# Side-chain choices in a minibinder against an ABM domain

The target is an ABM domain-containing protein from Verrucomicrobiales. Its binding site is mainly helical, with a strand and a loop at the margin.

Target sequence: MADHSSVVSIHPYFKIHEGKLDEVKALLPEFVAKVEDEEAALYYNFTLNGDELFCREGYVGAAGALAHVENVGPELDLLFSLVEMTRMEIHGPAEELEKLREPFAALNPTWWNYQCGLTGQGE

Starting minibinder: SEELEREIEELERELDETEEEMEEAMEEYEKASPEFKKVMVIFLYQVYHKFEYLIEKLEEVSKKLGKVGKKLKYFKKKAKEFKEYVERVAQ

Co-folded model of the target and the binder:
Amino acid sequence: MADHSSVVSIHPYFKIHEGKLDEVKALLPEFVAKVEDEEAALYYNFTLNGDELFCREGYVGAAGALAHVENVGPELDLLFSLVEMTRMEIHGPAEELEKLREPFAALNPTWWNYQCGLTGQGE
Amino acid sequence: SEELEREIEELERELDETEEEMEEAMEEYEKASPEFKKVMVIFLYQVYHKFEYLIEKLEEVSKKLGKVGKKLKYFKKKAKEFKEYVERVAQ
């Protein structure tokens, strides 16, 4: 039973290095293809605003978020050579976020504890 | 020019800060629970790439100014050490 109140969402903000936009755009479908096999990925959508890249991504719990990072590790390594991460937010239930503090520490994210929301609408 | 010299100073400051970030991330990695180390290696690469990119920008600005920055050689040596570290722990 999917419970959206347990969703962990990751909100990475990237600035694309000058001259790297086409390389970045070519890489994004490779991420998506890898995520198609993740049982715990709930949504995963890249968006662009000029040379700024963002991903709307949500997972079943902290475990889903960790599995995602492991799954796309090679793609992330390449992406990090093409962009600068300028901001990282992680949203979810407090107990799930506590499981992520150690592994995500290097990204220095801001942490946003789930309060309430609409659940179960639309599939 | 004065603008290029200010840009070098800013890049050197950012490189100093990123060097500290990398050293802190490496320390956190060494202390971390084994179950998180594969994920954390990926984030070590993130910090390394940030450092390397700043070095590339420092080289470009130094070329435009016609001067080699005092710290450029130092930062390049550190980047090599960081890369070797991350590649070693990623195995």

One side of the site includes the target's L66, V69, E70, G73, L76, D77, F80 and S81, and the other runs from K99 to L107. H17, E84 and M85 border it. The binder's second helix supplies most of the starting contacts. All structures and binding effects described here are computed, and however plausible, they remain unmeasured predictions.

Each variant is built on the running best, initially the starting design, and replaces it only by outperforming it. Numbered positions always refer to the binder.

## Along the second helix

Due to K to Q at position 38 and Y to S at position 53, the predicted interaction is severely undermined. The binder adopts another pose, taking position 38 from the fringe of the target's E70 to A106 and L107. The small serine loses the tyrosine's contact with target H17, which may help destabilize the original arrangement.

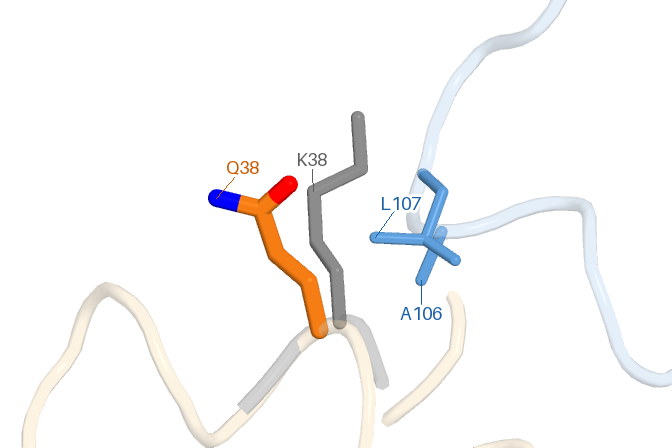
K to Q at position 38 near target A106 and L107, with the old binder overlaid on the new pose (old side chain gray, new orange, target residues blue). These views use one predicted model apiece and draw its polar contacts as dashes; some don't hold up in repeat predictions, and the text doesn't count them.

The variant with F to H at position 36 and Y to R at position 45 is set against the running best, and its predicted binding is essentially indistinguishable. Histidine gives up the target's L66 but keeps P103 and hydrogen-bonds to E102, perhaps trading nonpolar contact for polar. Arginine rests against target D77 as tyrosine did.

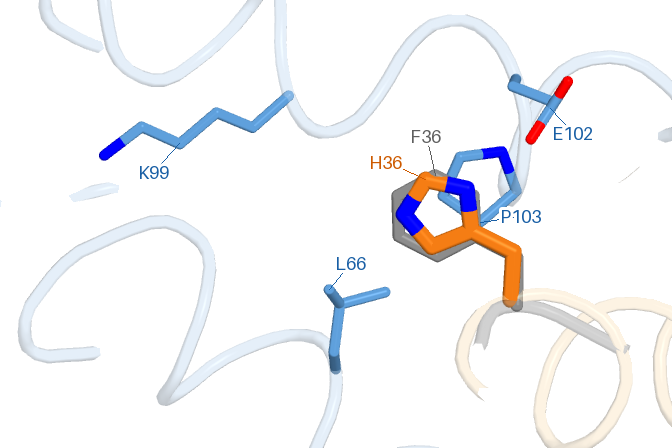
F to H at position 36, with target L66, K99, E102 and P103.

When S to R at position 33 and I to Q at position 42 are applied, binding should weaken sharply. Salt bridges form from the arginine to target E102 and from binder K38 to target E70. Glutamine, however, loses the target's L76 while remaining against V69 and G73. A polar amide on this nonpolar patch plausibly costs more than the charge pairs return.

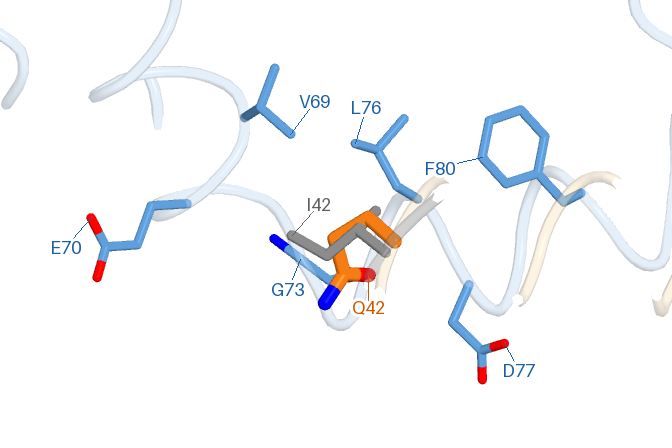
I to Q at position 42, with target V69, E70, G73, L76, D77 and F80.

The combination of F to M at position 36, V to L at position 39 and Q to R at position 46 merits a look, because it greatly impairs predicted binding. The pose changes: methionine moves to the target's G73, L76 and D77, leucine to L76, F80 and L107, and arginine leaves F80 and L107 to pair with E70. No single replacement can be blamed.

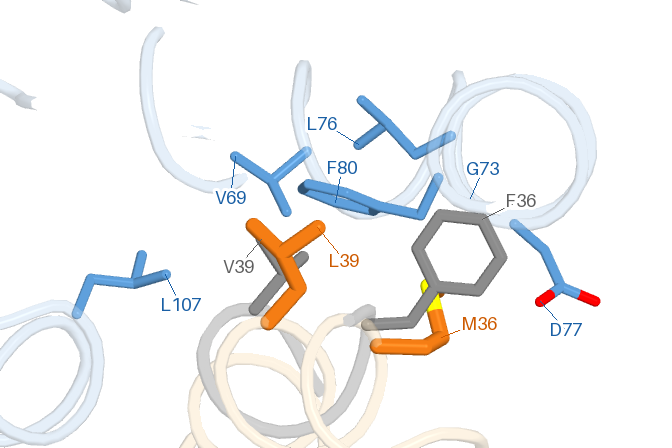
V to L at position 39 and F to M at position 36 near target V69, G73, L76, D77, F80 and L107, with the old binder overlaid on the new pose.

The variant with E to H at position 28, F to L at position 36 and I to V at position 42 shows little change in predicted binding. Histidine stays peripheral, and leucine keeps the target's E102 and P103 but not L66. Valine preserves isoleucine's contacts with V69, G73 and L76, suggesting that a smaller nonpolar side chain suffices here.

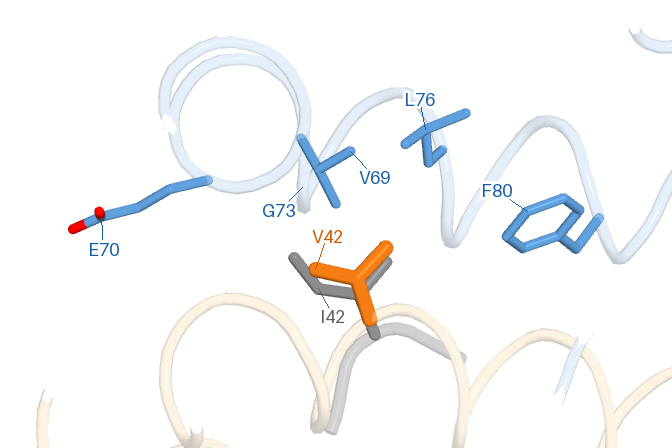
I to V at position 42, with target V69, E70, G73, L76 and F80.

Due to M to Q at position 40 and H to Y at position 49, the modelled interaction is much diminished. Glutamine exchanges packing on target P103 for a hydrogen bond to the E102 backbone. Tyrosine still meets the target's F80 and S81, but lacks histidine's hydrogen bonds to the side chain and backbone of D77. Either loss could be responsible.

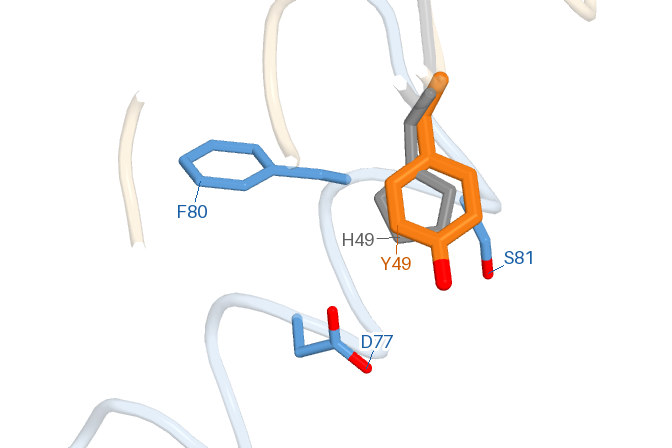
H to Y at position 49, with target D77, F80 and S81.

Set against the running best, the variant with V to N at position 39 and F to D at position 43 is predicted to be far inferior. No reliable pose emerges. Valine previously lay against the target's L66, V69 and E70, and phenylalanine against V69, P103, F104 and L107. Burying an amide and a carboxylate there would probably be costly.

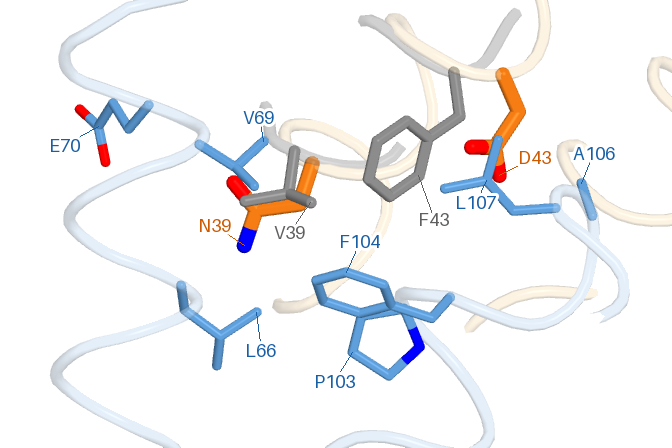
F to D at position 43 and V to N at position 39, with target L66, V69, E70, P103, F104, A106 and L107.

## The flanks and centre of the interface

When K to D at position 31 and Y to W at position 45 are applied, binding should persist much as before. Position 31 only grazes target E102 with either charge, and tryptophan makes less contact with target D77 than tyrosine did. Both positions seem tolerant.

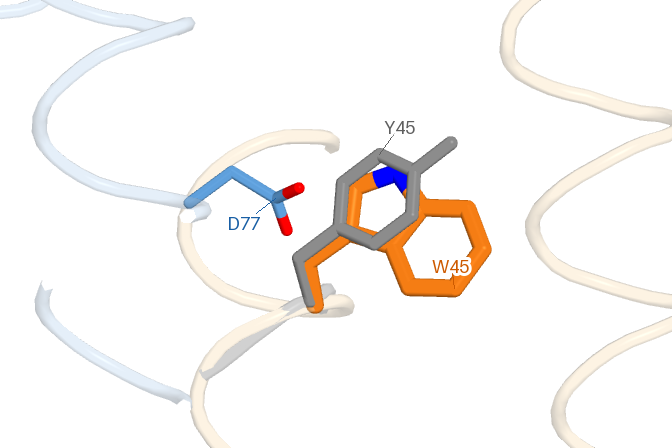
Y to W at position 45, beside target D77.

The combination of E to L at position 28, S to K at position 33 and K to R at position 77 merits a look, because it improves predicted binding. On the first helix, leucine packs against target A105, which glutamate only skimmed. Lysine retains the backbone hydrogen bond to target E102, and position 77 makes no lasting contact. The added nonpolar packing is a plausible but unisolated cause. All three replacements enter the running best.

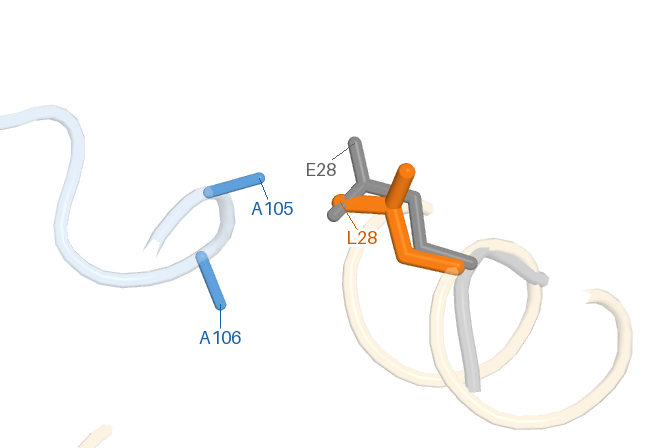
E to L at position 28, with target A105 and A106.

The variant with A to M at position 32 and F to R at position 43 shows roughly unchanged predicted binding. Methionine stays at the fringe of target E102. Arginine abandons phenylalanine's nonpolar partners for target A106, while binder K33 gains a salt bridge to E102 and binder V39 reaches P103. These adjustments may compensate.

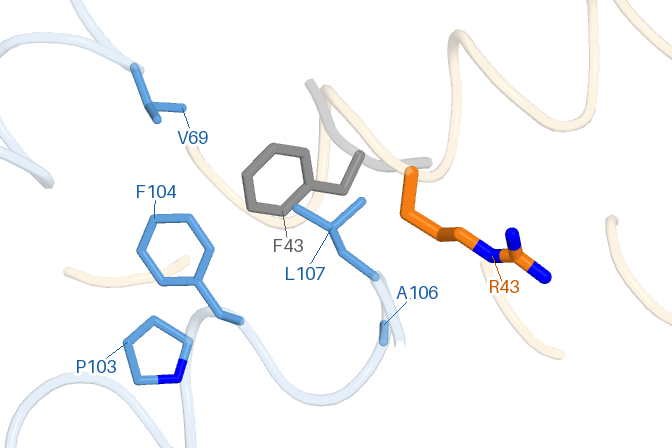
F to R at position 43, with target V69, P103, F104, A106 and L107.

Due to A to R at position 32, E to R at position 35 and V to W at position 39, the predicted interaction is badly undermined. The binder cannot be placed with confidence. Positions 32 and 35 had little contact to lose, so suspicion falls on tryptophan, which may not fit against the target's L66, V69 and E70.

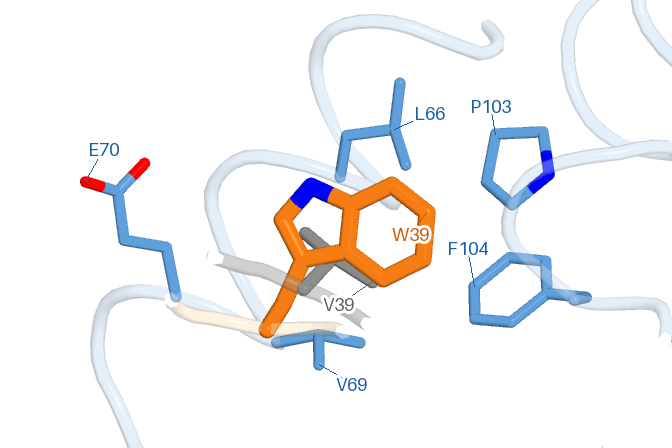
V to W at position 39, with target L66, V69, E70, P103 and F104.

## Around the target's F80 and L107

The variant with K to L at position 38 and Q to E at position 46 is compared with the running best, and its computed binding is about equal. Leucine takes over lysine's packing on target E70. Glutamate, shaped much like glutamine, keeps the target's F80 and L107, apparently accommodating its charge.

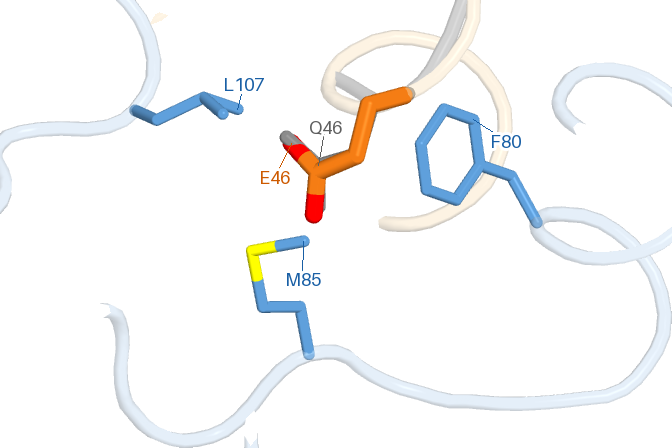
Q to E at position 46, with target F80, M85 and L107.

When H to V at position 49 and Y to Q at position 53 are applied, binding should weaken greatly. Valine cannot hydrogen-bond through its side chain, loses target D77 and scarcely reaches F80 and S81. Glutamine adds hydrogen bonds to target H17 and the S81 backbone, which appear insufficient to offset the loss.

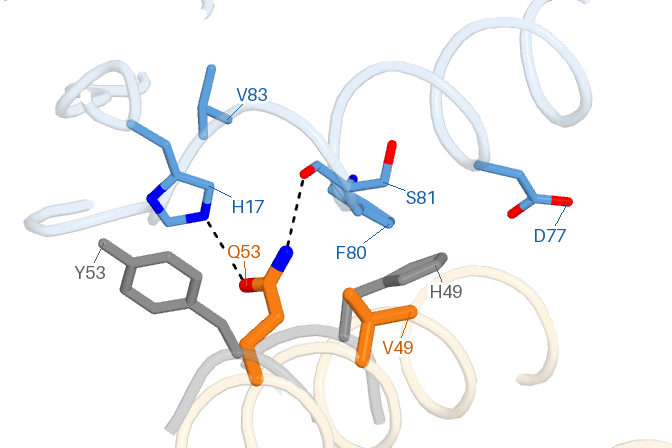
H to V at position 49 and Y to Q at position 53, with target H17, D77, F80, S81 and V83.

The pairing of E to K at position 35 and F to Y at position 43 merits a look, because it hardly moves predicted binding. Position 35 remains marginal to target E70. Tyrosine keeps the target's L107 and gains A106, but leaves V69, P103 and F104. Binder K33 again pairs with target E102 and binder V39 reaches P103, possibly making up the difference.

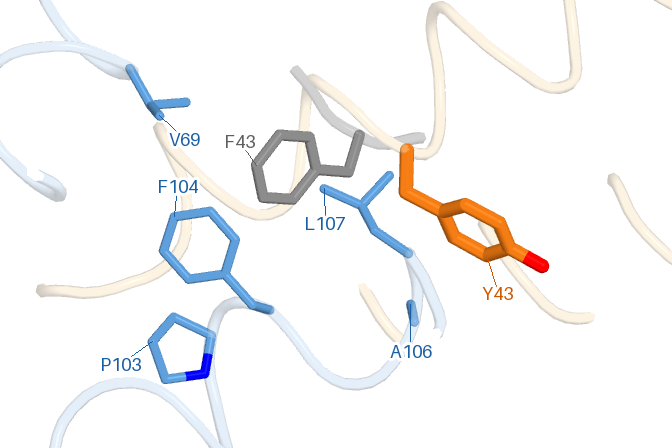
F to Y at position 43, with target V69, P103, F104, A106 and L107.

The variant with E to R at position 14 and Q to K at position 46 shows improved predicted binding. Arginine forms a salt bridge with target E84 from a first-helix position that had no stable contact. Lysine keeps the target's F80 and L107 and extends to M85, presumably through its long aliphatic stem. Either could supply the gain, and both join the running best.

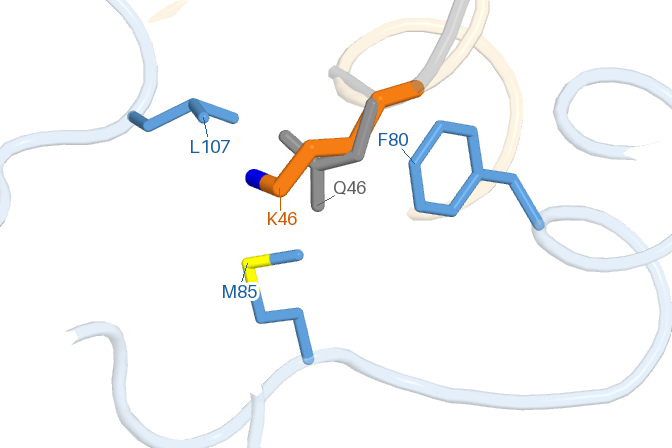
Q to K at position 46, with target F80, M85 and L107.

Due to A to L at position 25, F to M at position 43 and Y to M at position 45, the predicted interaction is weakened. Leucine gains packing on target A106, methionine 43 exchanges V69 for A106, and methionine 45 keeps D77. Binder L28, K33 and F36 also lose contacts, but similar losses were tolerated earlier, so the contacts leave this decline unexplained.

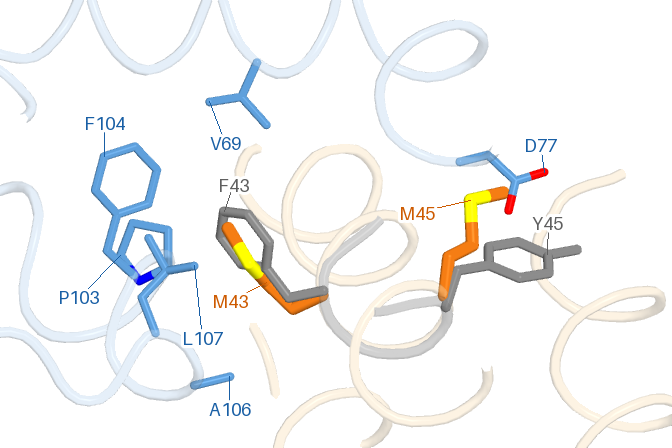
F to M at position 43 and Y to M at position 45, with target V69, D77, P103, F104, A106 and L107.

Set against the running best, the variant with L to F at position 28, M to A at position 40 and K to I at position 46 is predicted to bind far less well. Phenylalanine shifts from the target's A105 and A106 to E102 and P103, which binder F36 relinquishes. Alanine loses P103, and isoleucine keeps only F80. Shortening positions 40 and 46 probably leaves the interface underpacked.

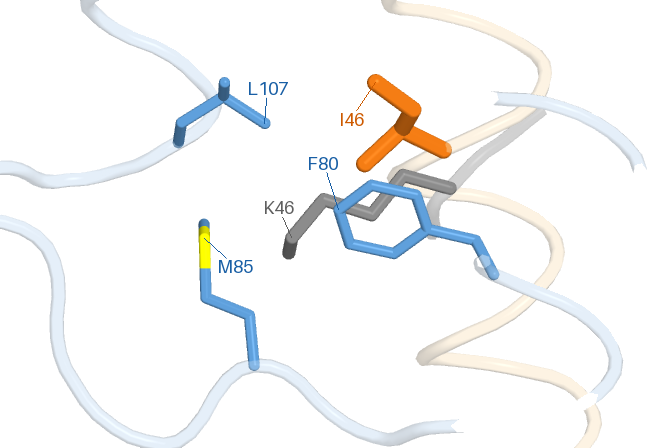
K to I at position 46, with target F80, M85 and L107.

When L to Q at position 28, K to P at position 31 and F to V at position 43 are applied, binding should stay about level. Glutamine only brushes target A106, and proline makes no lasting contact. Valine meets A106 and L107, while binder V39 takes up target F104 and binder K38 pairs with E70. Neither L28 nor F43 of the binder appears indispensable.

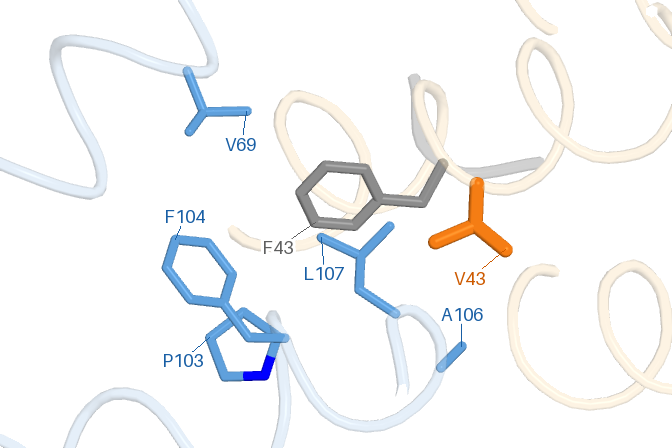
F to V at position 43, with target V69, P103, F104, A106 and L107.

The pairing of H to N at position 49 and Y to F at position 53 merits a look, because it impairs predicted binding. Asparagine keeps the target's F80 and S81 and the hydrogen bond to the D77 side chain, but not the one to its backbone. Phenylalanine still packs on target H17. The missing backbone bond may explain the decline, although the lost hydroxyl could contribute.

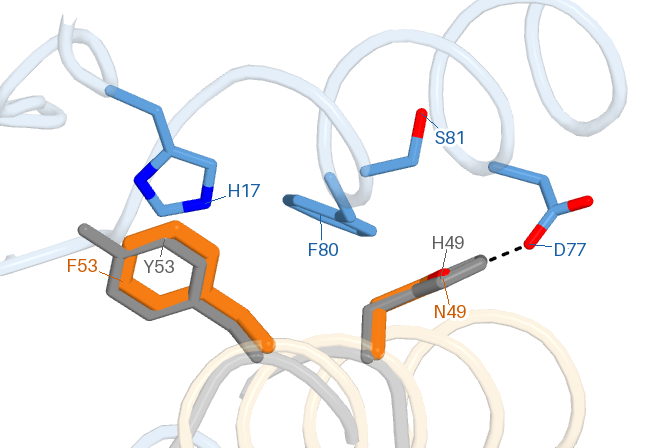
H to N at position 49 and Y to F at position 53, with target H17, D77, F80 and S81.

## The interface as a whole

The best design overall carries E to R at position 14, E to L at position 28, S to K at position 33, Q to K at position 46 and K to R at position 77. It is predicted to bind better than the start, with a confidently modelled interface.

Final sequence: SEELEREIEELERRLDETEEEMEEAMELYEKAKPEFKKVMVIFLYKVYHKFEYLIEKLEEVSKKLGKVGKKLKYFKRKAKEFKEYVERVAQ

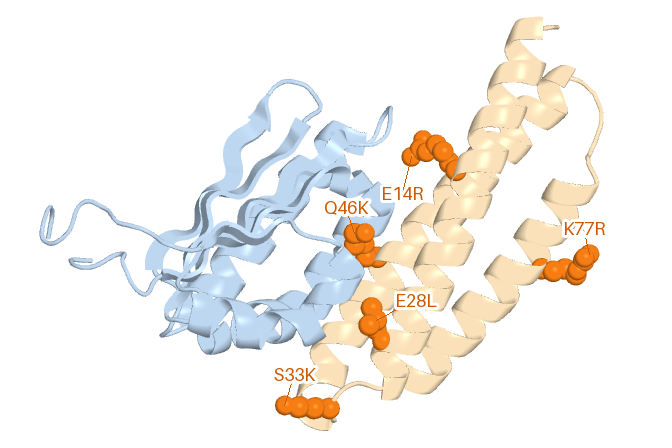
The final complex, with the target pale blue, the binder pale orange and side chains that differ from the start as orange spheres.

Because replacements come in groups, preferences at single positions are inferences. The predictions favor a second helix with compact nonpolar side chains against the target's L66, V69, G73 and L76: valine at position 39, and isoleucine or valine at position 42. They also favor methionine at position 40 on target P103, histidine at position 49 hydrogen-bonded to target D77, and tyrosine at position 53 against target H17. Every variant altering position 39, 40, 49 or 53 fares worse.

Position 46 appears to want a long side chain spanning the target's F80 and L107, with lysine also reaching M85. On the first helix, arginine at position 14 near target E84 and leucine at position 28 near target A105 accompany predicted gains. Positions 36, 43 and 45 accept several substitutes, though without evident benefit.

The predictions argue against enlarging position 39, putting polar groups at positions 39 or 42, or aspartate at 43, shortening positions 40 or 46, and giving up the hydrogen bonds to target D77 in exchange for polar contacts at the rim.